The target is an HPt domain-containing protein, with this sequence: MSAPHLDDRVLASLQEVMEDEYPVLLDTFVLDSEERLRSLHAALQAGDAQALRHTAHSFKGGSSNMGAVLLAGYCKELEESARRGELQRAPALIEQMEREFAIVRILFKQERQRYR

The starting design is a 67-residue minibinder: GEEAKLRREVAEFKRESAALAKKIARKYKNNPEGKAFMFSVLDFYKRGAARRHAERARALGVYIEIL

The site is mostly helical. On the target, Leu14, Val17, Met18, Leu25 and Phe29 form a hydrophobic surface, accompanied by polar Thr28 and Asn65 and acidic Glu16, Glu19, Glu21, Asp32 and Glu35. The binder lays two helices across it.

Every structure and effect described here is predicted, and none rests on binding measurements. Each mutant is compared with the reference, the best design so far, beginning with the starting design. All changes are in the binder.

## Mutant 1: both helices

Q: What does K23Q+F37Y+R51P do to the starting design?

A: The combination is computed to be unfavorable and is dropped. In the reference, binder Lys23 pairs with target Glu19, Phe37 rests on target Val10 and Asn65, and Arg51 bridges to target Asp32 and Glu35. The mutant cannot be placed reliably, so its contacts are unknown. Proline may disrupt helix 2, but no single change can be blamed.

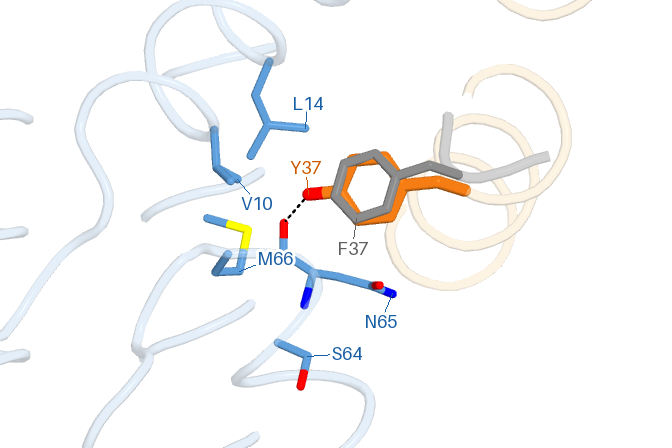
F37Y near target Val10, Leu14 and Asn65, with the old side chain in gray, the new one in orange and target residues in blue. Here and below, any dashes link polar atoms that lie close in one sampled model; the discussion ignores those that don't recur across predictions.

## Mutant 2: position 16

Q: How does E16V fare in helix 1?

A: It is computed to be strongly favorable and becomes the reference. The binder's Glu16 sits near target Glu21, two negative charges together, whereas valine packs against that residue. Relief of repulsion probably explains the gain, which comes even though binder Arg51 loses its salt bridge to target Asp32.

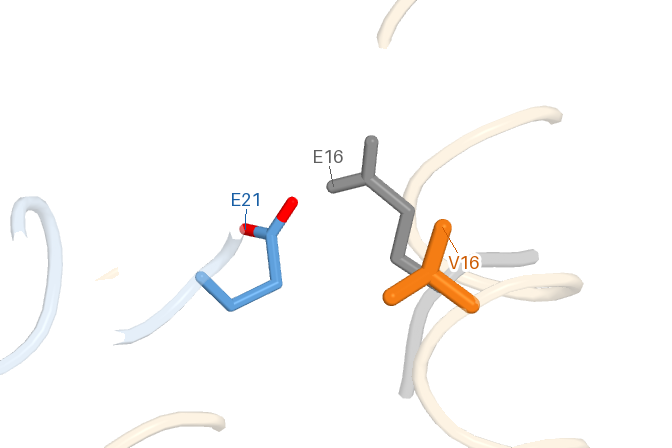
E16V beside target Glu21.

## Mutant 3: position 41

Q: What happens with V41N in helix 2?

A: The computed effect is strongly unfavorable, so valine stays. Binder Val41 contacts target Leu14, Leu25 and Asn65. Asparagine gives up Leu25 and hydrogen-bonds to the Asn65 backbone, a bond that probably cannot repay the cost of burying a polar amide beside leucines.

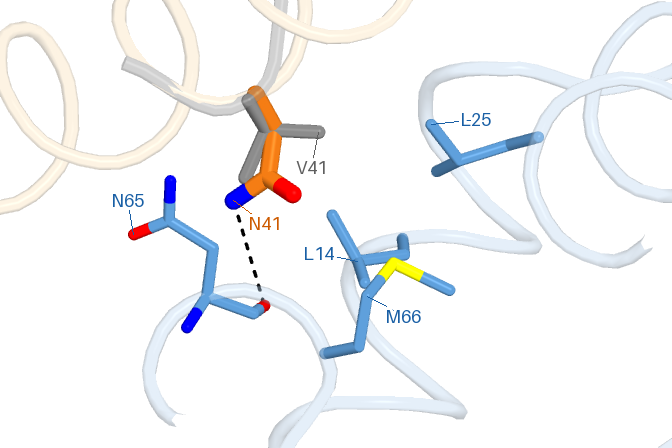
V41N among target Leu14, Leu25, Asn65 and Met66.

## Mutant 4: leucine at 41

Q: And V41L, which keeps the side chain hydrophobic?

A: This too is computed to be strongly unfavorable, and the reference stands. The binder adopts a different pose, with its Leu41 meeting target Thr28, Phe29 and Asp32 instead of Leu14, Leu25 and Asn65. The shift suggests that leucine fits poorly in the space valine occupies.

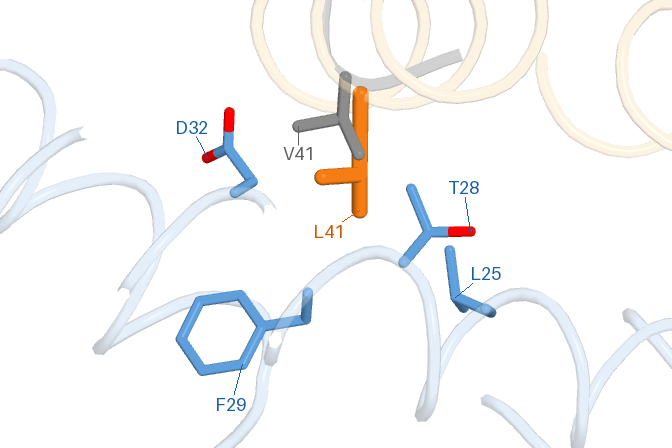
V41L near target Thr28, Phe29 and Asp32, with the old binder overlaid on the new pose.

## Mutant 5: charged side chains

Q: Where does E12R+S40D+R51K take the design?

A: Computed to be favorable, this set becomes the reference. Binder Glu12 has no steady partner, while Arg12 forms a salt bridge with target Glu21. Binder Asp40 only grazes target Asn65, to which serine makes a hydrogen bond, and Lys51 keeps the bridge to target Glu35. The new charge pair is a plausible reason, though it is not tested alone.

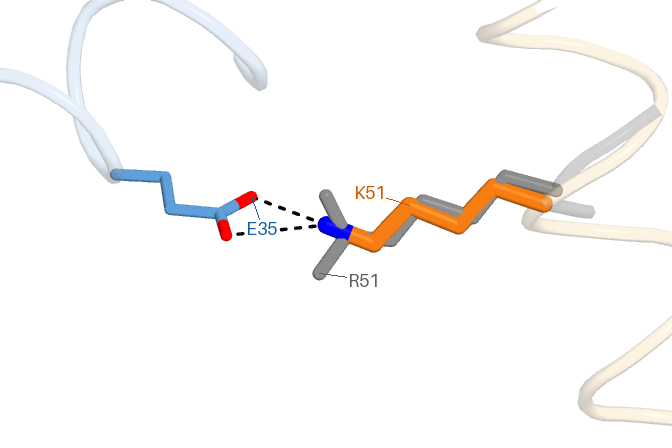
R51K opposite target Glu35.

## Mutant 6: position 23

Q: What is the effect of K23H in helix 1?

A: It is computed to be unfavorable, and lysine remains. Binder Lys23 hydrogen-bonds to the backbone of target Glu16 and Val17, lies against Val17 and pairs with Glu19. Histidine keeps only the packing, probably because it is shorter and mostly uncharged.

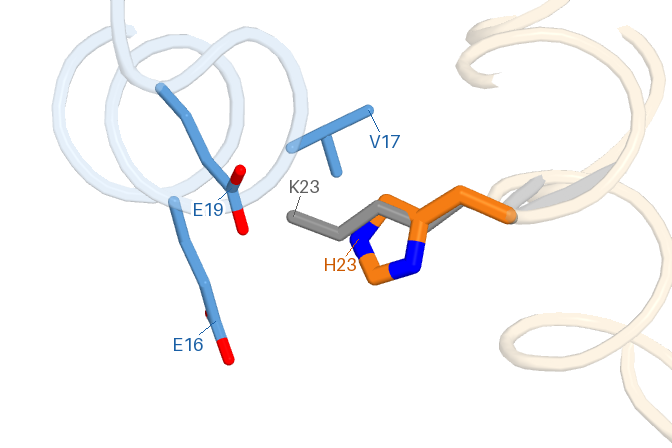
K23H beside target Glu16, Val17 and Glu19.

## Mutant 7: position 41 in a new background

Q: How does V41L behave in the current reference?

A: Again it is computed to be strongly unfavorable and is discarded. This time leucine keeps valine's target partners, Leu14, Leu25 and Asn65, and adds Met18, while binder Met38 loses touch with target Ser13. The larger side chain may crowd the interface, so an added contact need not be a benefit.

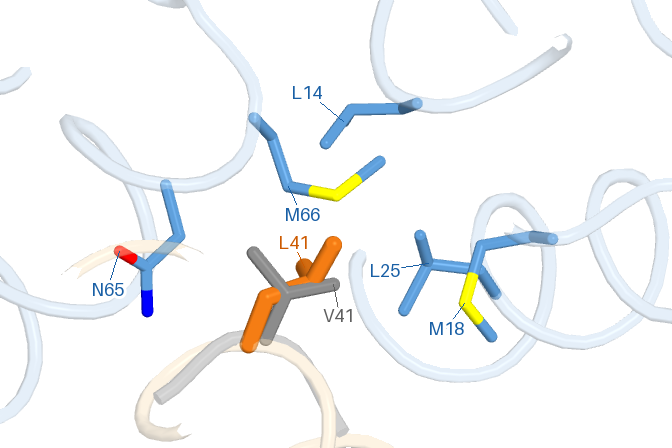
V41L among target Leu14, Met18, Leu25 and Asn65.

## Mutant 8: position 37

Q: What follows from F37D, an acid in place of a ring?

A: The change is computed to be about neutral, leaving the reference in place. Binder Phe37 packs against target Val10 and Asn65, while aspartate just brushes Asn65. The ring's packing apparently contributes little.

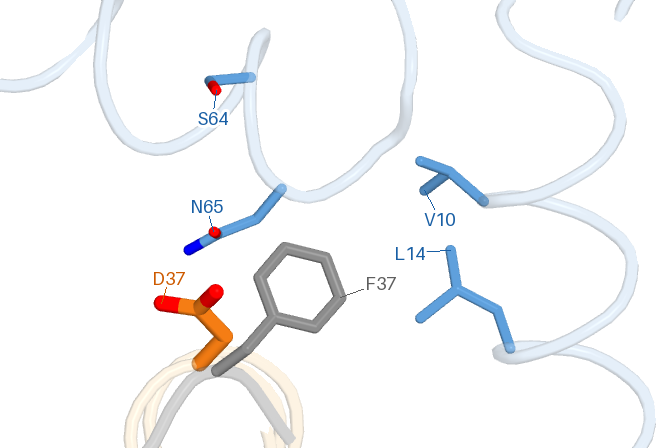
F37D near target Val10, Leu14, Ser64 and Asn65.

## Mutant 9: position 49

Q: How does A49V in helix 2 compare?

A: It is computed to be favorable and is carried forward. Binder Ala49 has no consistent contact, whereas valine lightly touches target Val24 and Thr28. Nearby, binder Arg52 gains packing against target Leu31. Valine's own contact is faint, so some of the benefit may be indirect.

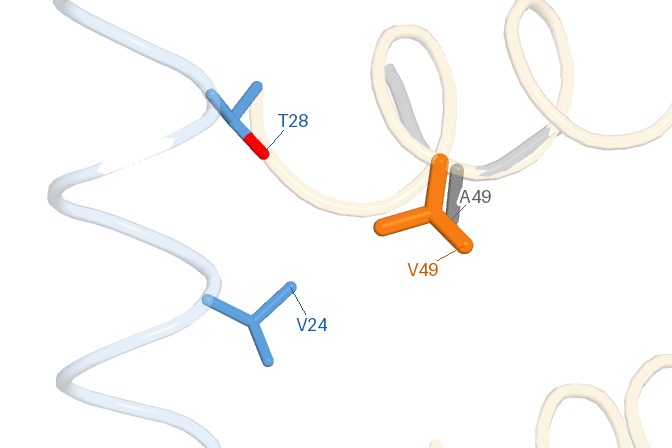
A49V facing target Val24 and Thr28.

## Mutant 10: positions 24, 45 and 49

Q: What does I24F+Y45M+V49Y bring?

A: The trio is computed to be strongly unfavorable and is not kept. Binder Phe24 adds target Met18 to isoleucine's contact with Val17. Binder Tyr45 lies against target Met18, Glu21 and Val24 and hydrogen-bonds to Glu21; methionine meets Met18 and Leu25 without that bond. Binder Tyr49 finds no steady partner.

Elsewhere, hydrogen bonds from binder Lys23 to the target Glu16 backbone and from binder Arg52 to target Thr28 disappear. Any of the three changes could contribute.

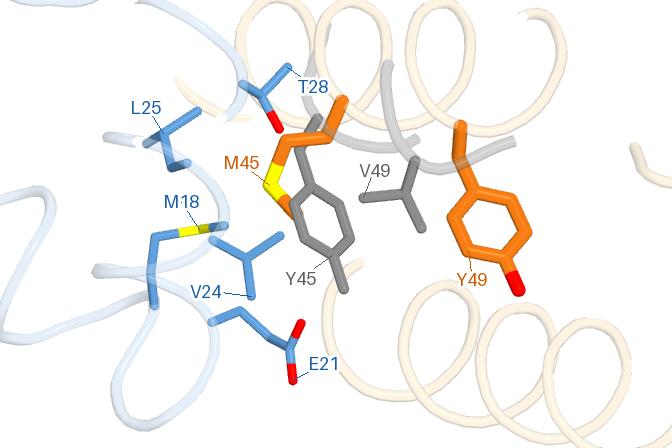
Y45M+V49Y near target Met18, Glu21, Val24, Leu25 and Thr28.

## Mutant 11: lysine at 37

Q: What about a positive charge, with F37K?

A: The computed result is roughly neutral, and phenylalanine stays. Like aspartate, lysine loses target Val10 and only skims Asn65. With either charge tolerated, this position looks peripheral.

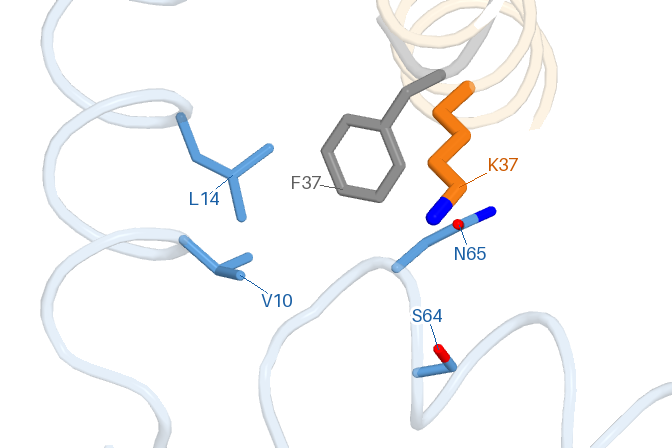
F37K near target Val10, Leu14, Ser64 and Asn65.

## Mutant 12: positions 20, 27 and 38

Q: How does the design respond to L20V+K27Y+M38W?

A: Together these are computed to be strongly unfavorable, so the reference holds. Binder Leu20 packs against target Met18 and Glu21, but valine scarcely reaches Met18. Binder Tyr27 loses lysine's contacts with target Glu16 and Val17, and binder Tyr28 also parts from Val17. Tryptophan retains methionine's target partners, Ser13, Leu14 and Val17. Helix 1 seems to loosen, though the responsible change is unclear.

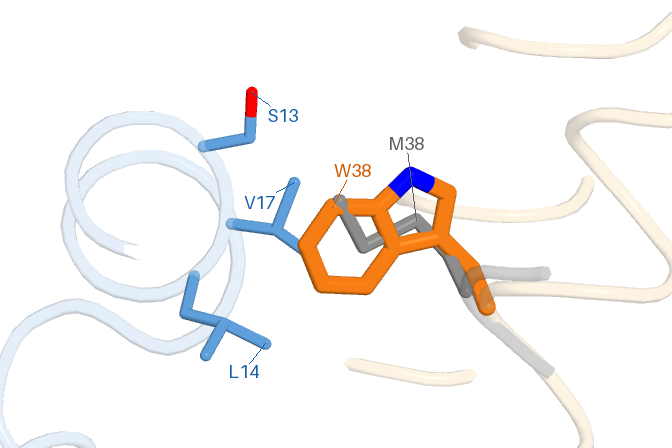
M38W against target Ser13, Leu14 and Val17.

## Mutant 13: position 27

Q: What does K27L do by itself?

A: It is computed to be about neutral and is not adopted. Leucine gives up the salt bridge to target Glu16 and keeps only a glancing contact with Val17. That bridge seems dispensable, perhaps because water competes well for exposed charges.

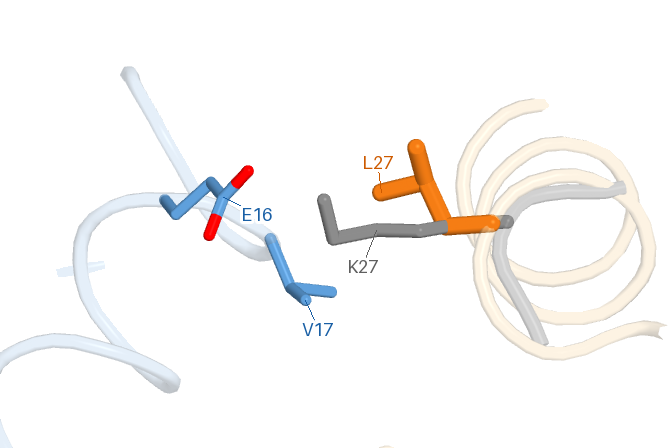
K27L beside target Glu16 and Val17.

## Mutant 14: position 44

Q: How does F44I turn out in helix 2?

A: The prediction is essentially unchanged, and the reference keeps Phe44. Its ring contacts target Leu25, Thr28, Phe29 and Asp32, while isoleucine contacts Leu25 and Asn65. A hydrophobic side chain that reaches target Leu25 may be enough here.

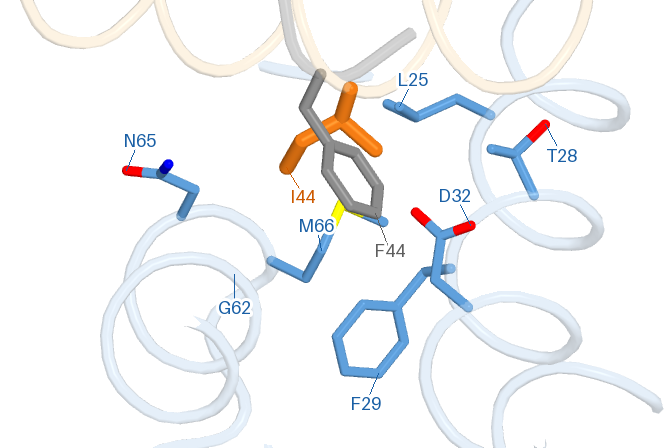
F44I among target Leu25, Thr28, Phe29, Asp32 and Asn65.

## Mutant 15: position 51

Q: What happens when K51R restores the starting residue?

A: This swap is computed to be about neutral, so lysine stays. Both side chains form a salt bridge with target Glu35. Their similarity suggests that the gain in mutant 5 comes from E12R, S40D or both.

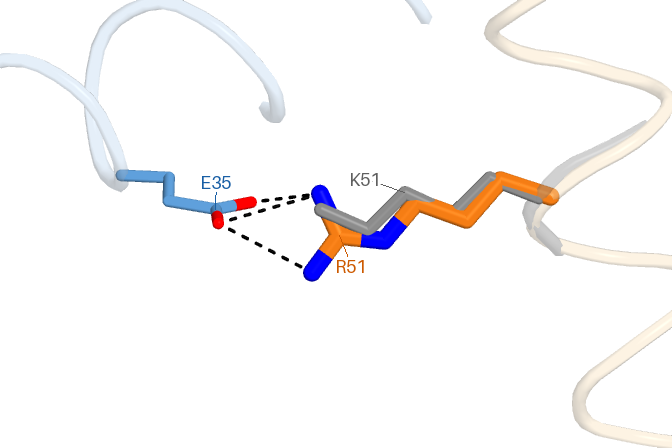
K51R opposite target Glu35.

## Mutant 16: positions 28, 45 and 49

Q: What comes of Y28I+Y45F+V49A?

A: The set is computed to be strongly unfavorable and is left behind. In the reference, binder Tyr28 rests on target Val17, Tyr45 hydrogen-bonds to target Glu21, and Val49 brushes target Val24 and Thr28. No dependable pose emerges for the mutant, so contacts cannot explain the result. Phenylalanine lacks tyrosine's hydroxyl and V49A undoes an earlier gain, but each change's share is unknown.

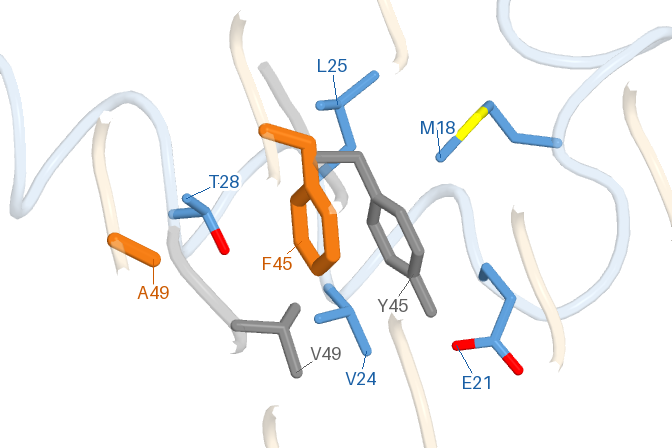
Y45F+V49A near target Met18, Glu21, Val24 and Thr28.

## Mutant 17: position 45

Q: How does Y45R fare next to the target's Glu21?

A: It is computed to be strongly unfavorable, and tyrosine is retained. Arginine touches target Glu21 and forms a salt bridge with it, but loses tyrosine's packing against Met18 and Val24. Although binder Val41 picks up target Met18, the new contacts apparently cannot replace the ring's fit.

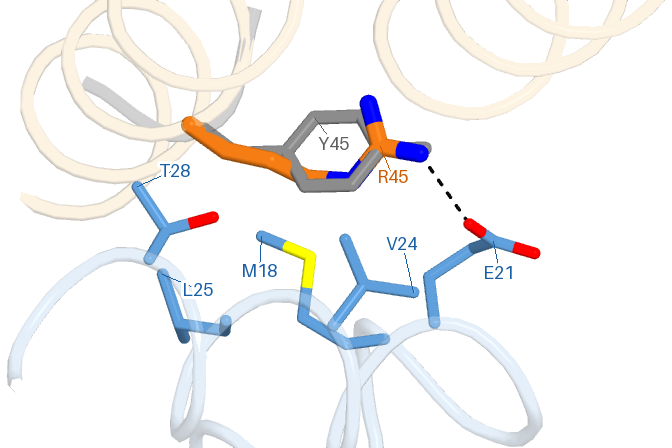
Y45R among target Met18, Glu21 and Val24.

## The resulting design and what the target wants

The best design in this ranked series is mutant 9, which carries E12R+E16V+S40D+A49V+R51K and is computed to be far more favorable than the start.

Its sequence is: GEEAKLRREVARFKRVSAALAKKIARKYKNNPEGKAFMFDVLDFYKRGVAKRHAERARALGVYIEIL

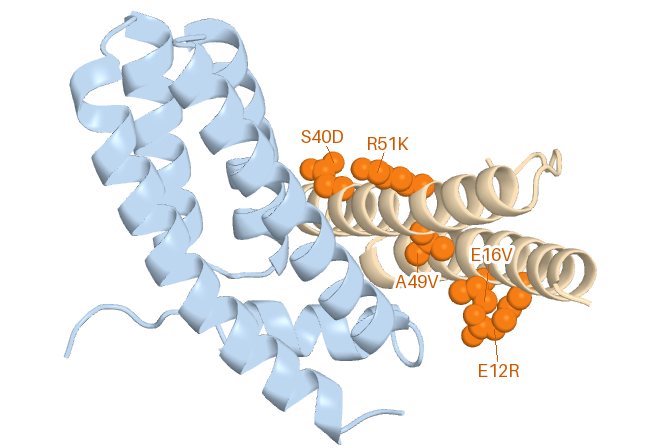
The whole final complex, with the target in pale blue, the binder in pale orange and side chains that differ from the start as orange spheres.

The predictions favor a closely fitted hydrophobic center on the binder's helix 2. Position 41 does best with compact valine against target Leu14 and Leu25, and position 45 with tyrosine, which covers target Met18 and Val24 while hydrogen-bonding to Glu21. Valine is preferred to alanine at binder position 49.

Around that center, they favor side chains suited to an acidic surface: valine rather than glutamate at binder position 16, and lysine at 23 to reach target Glu19 and the nearby backbone. Binder Arg12 may help by pairing with target Glu21, and either lysine or arginine at 51 serves target Glu35. Binder positions 27, 37 and 44 tolerate the single changes tried.

The predictions argue against a negative charge facing target Glu21 and, on the binder, against histidine at 23, a polar or larger residue at 41, and trading the tyrosine at 45 for a salt bridge.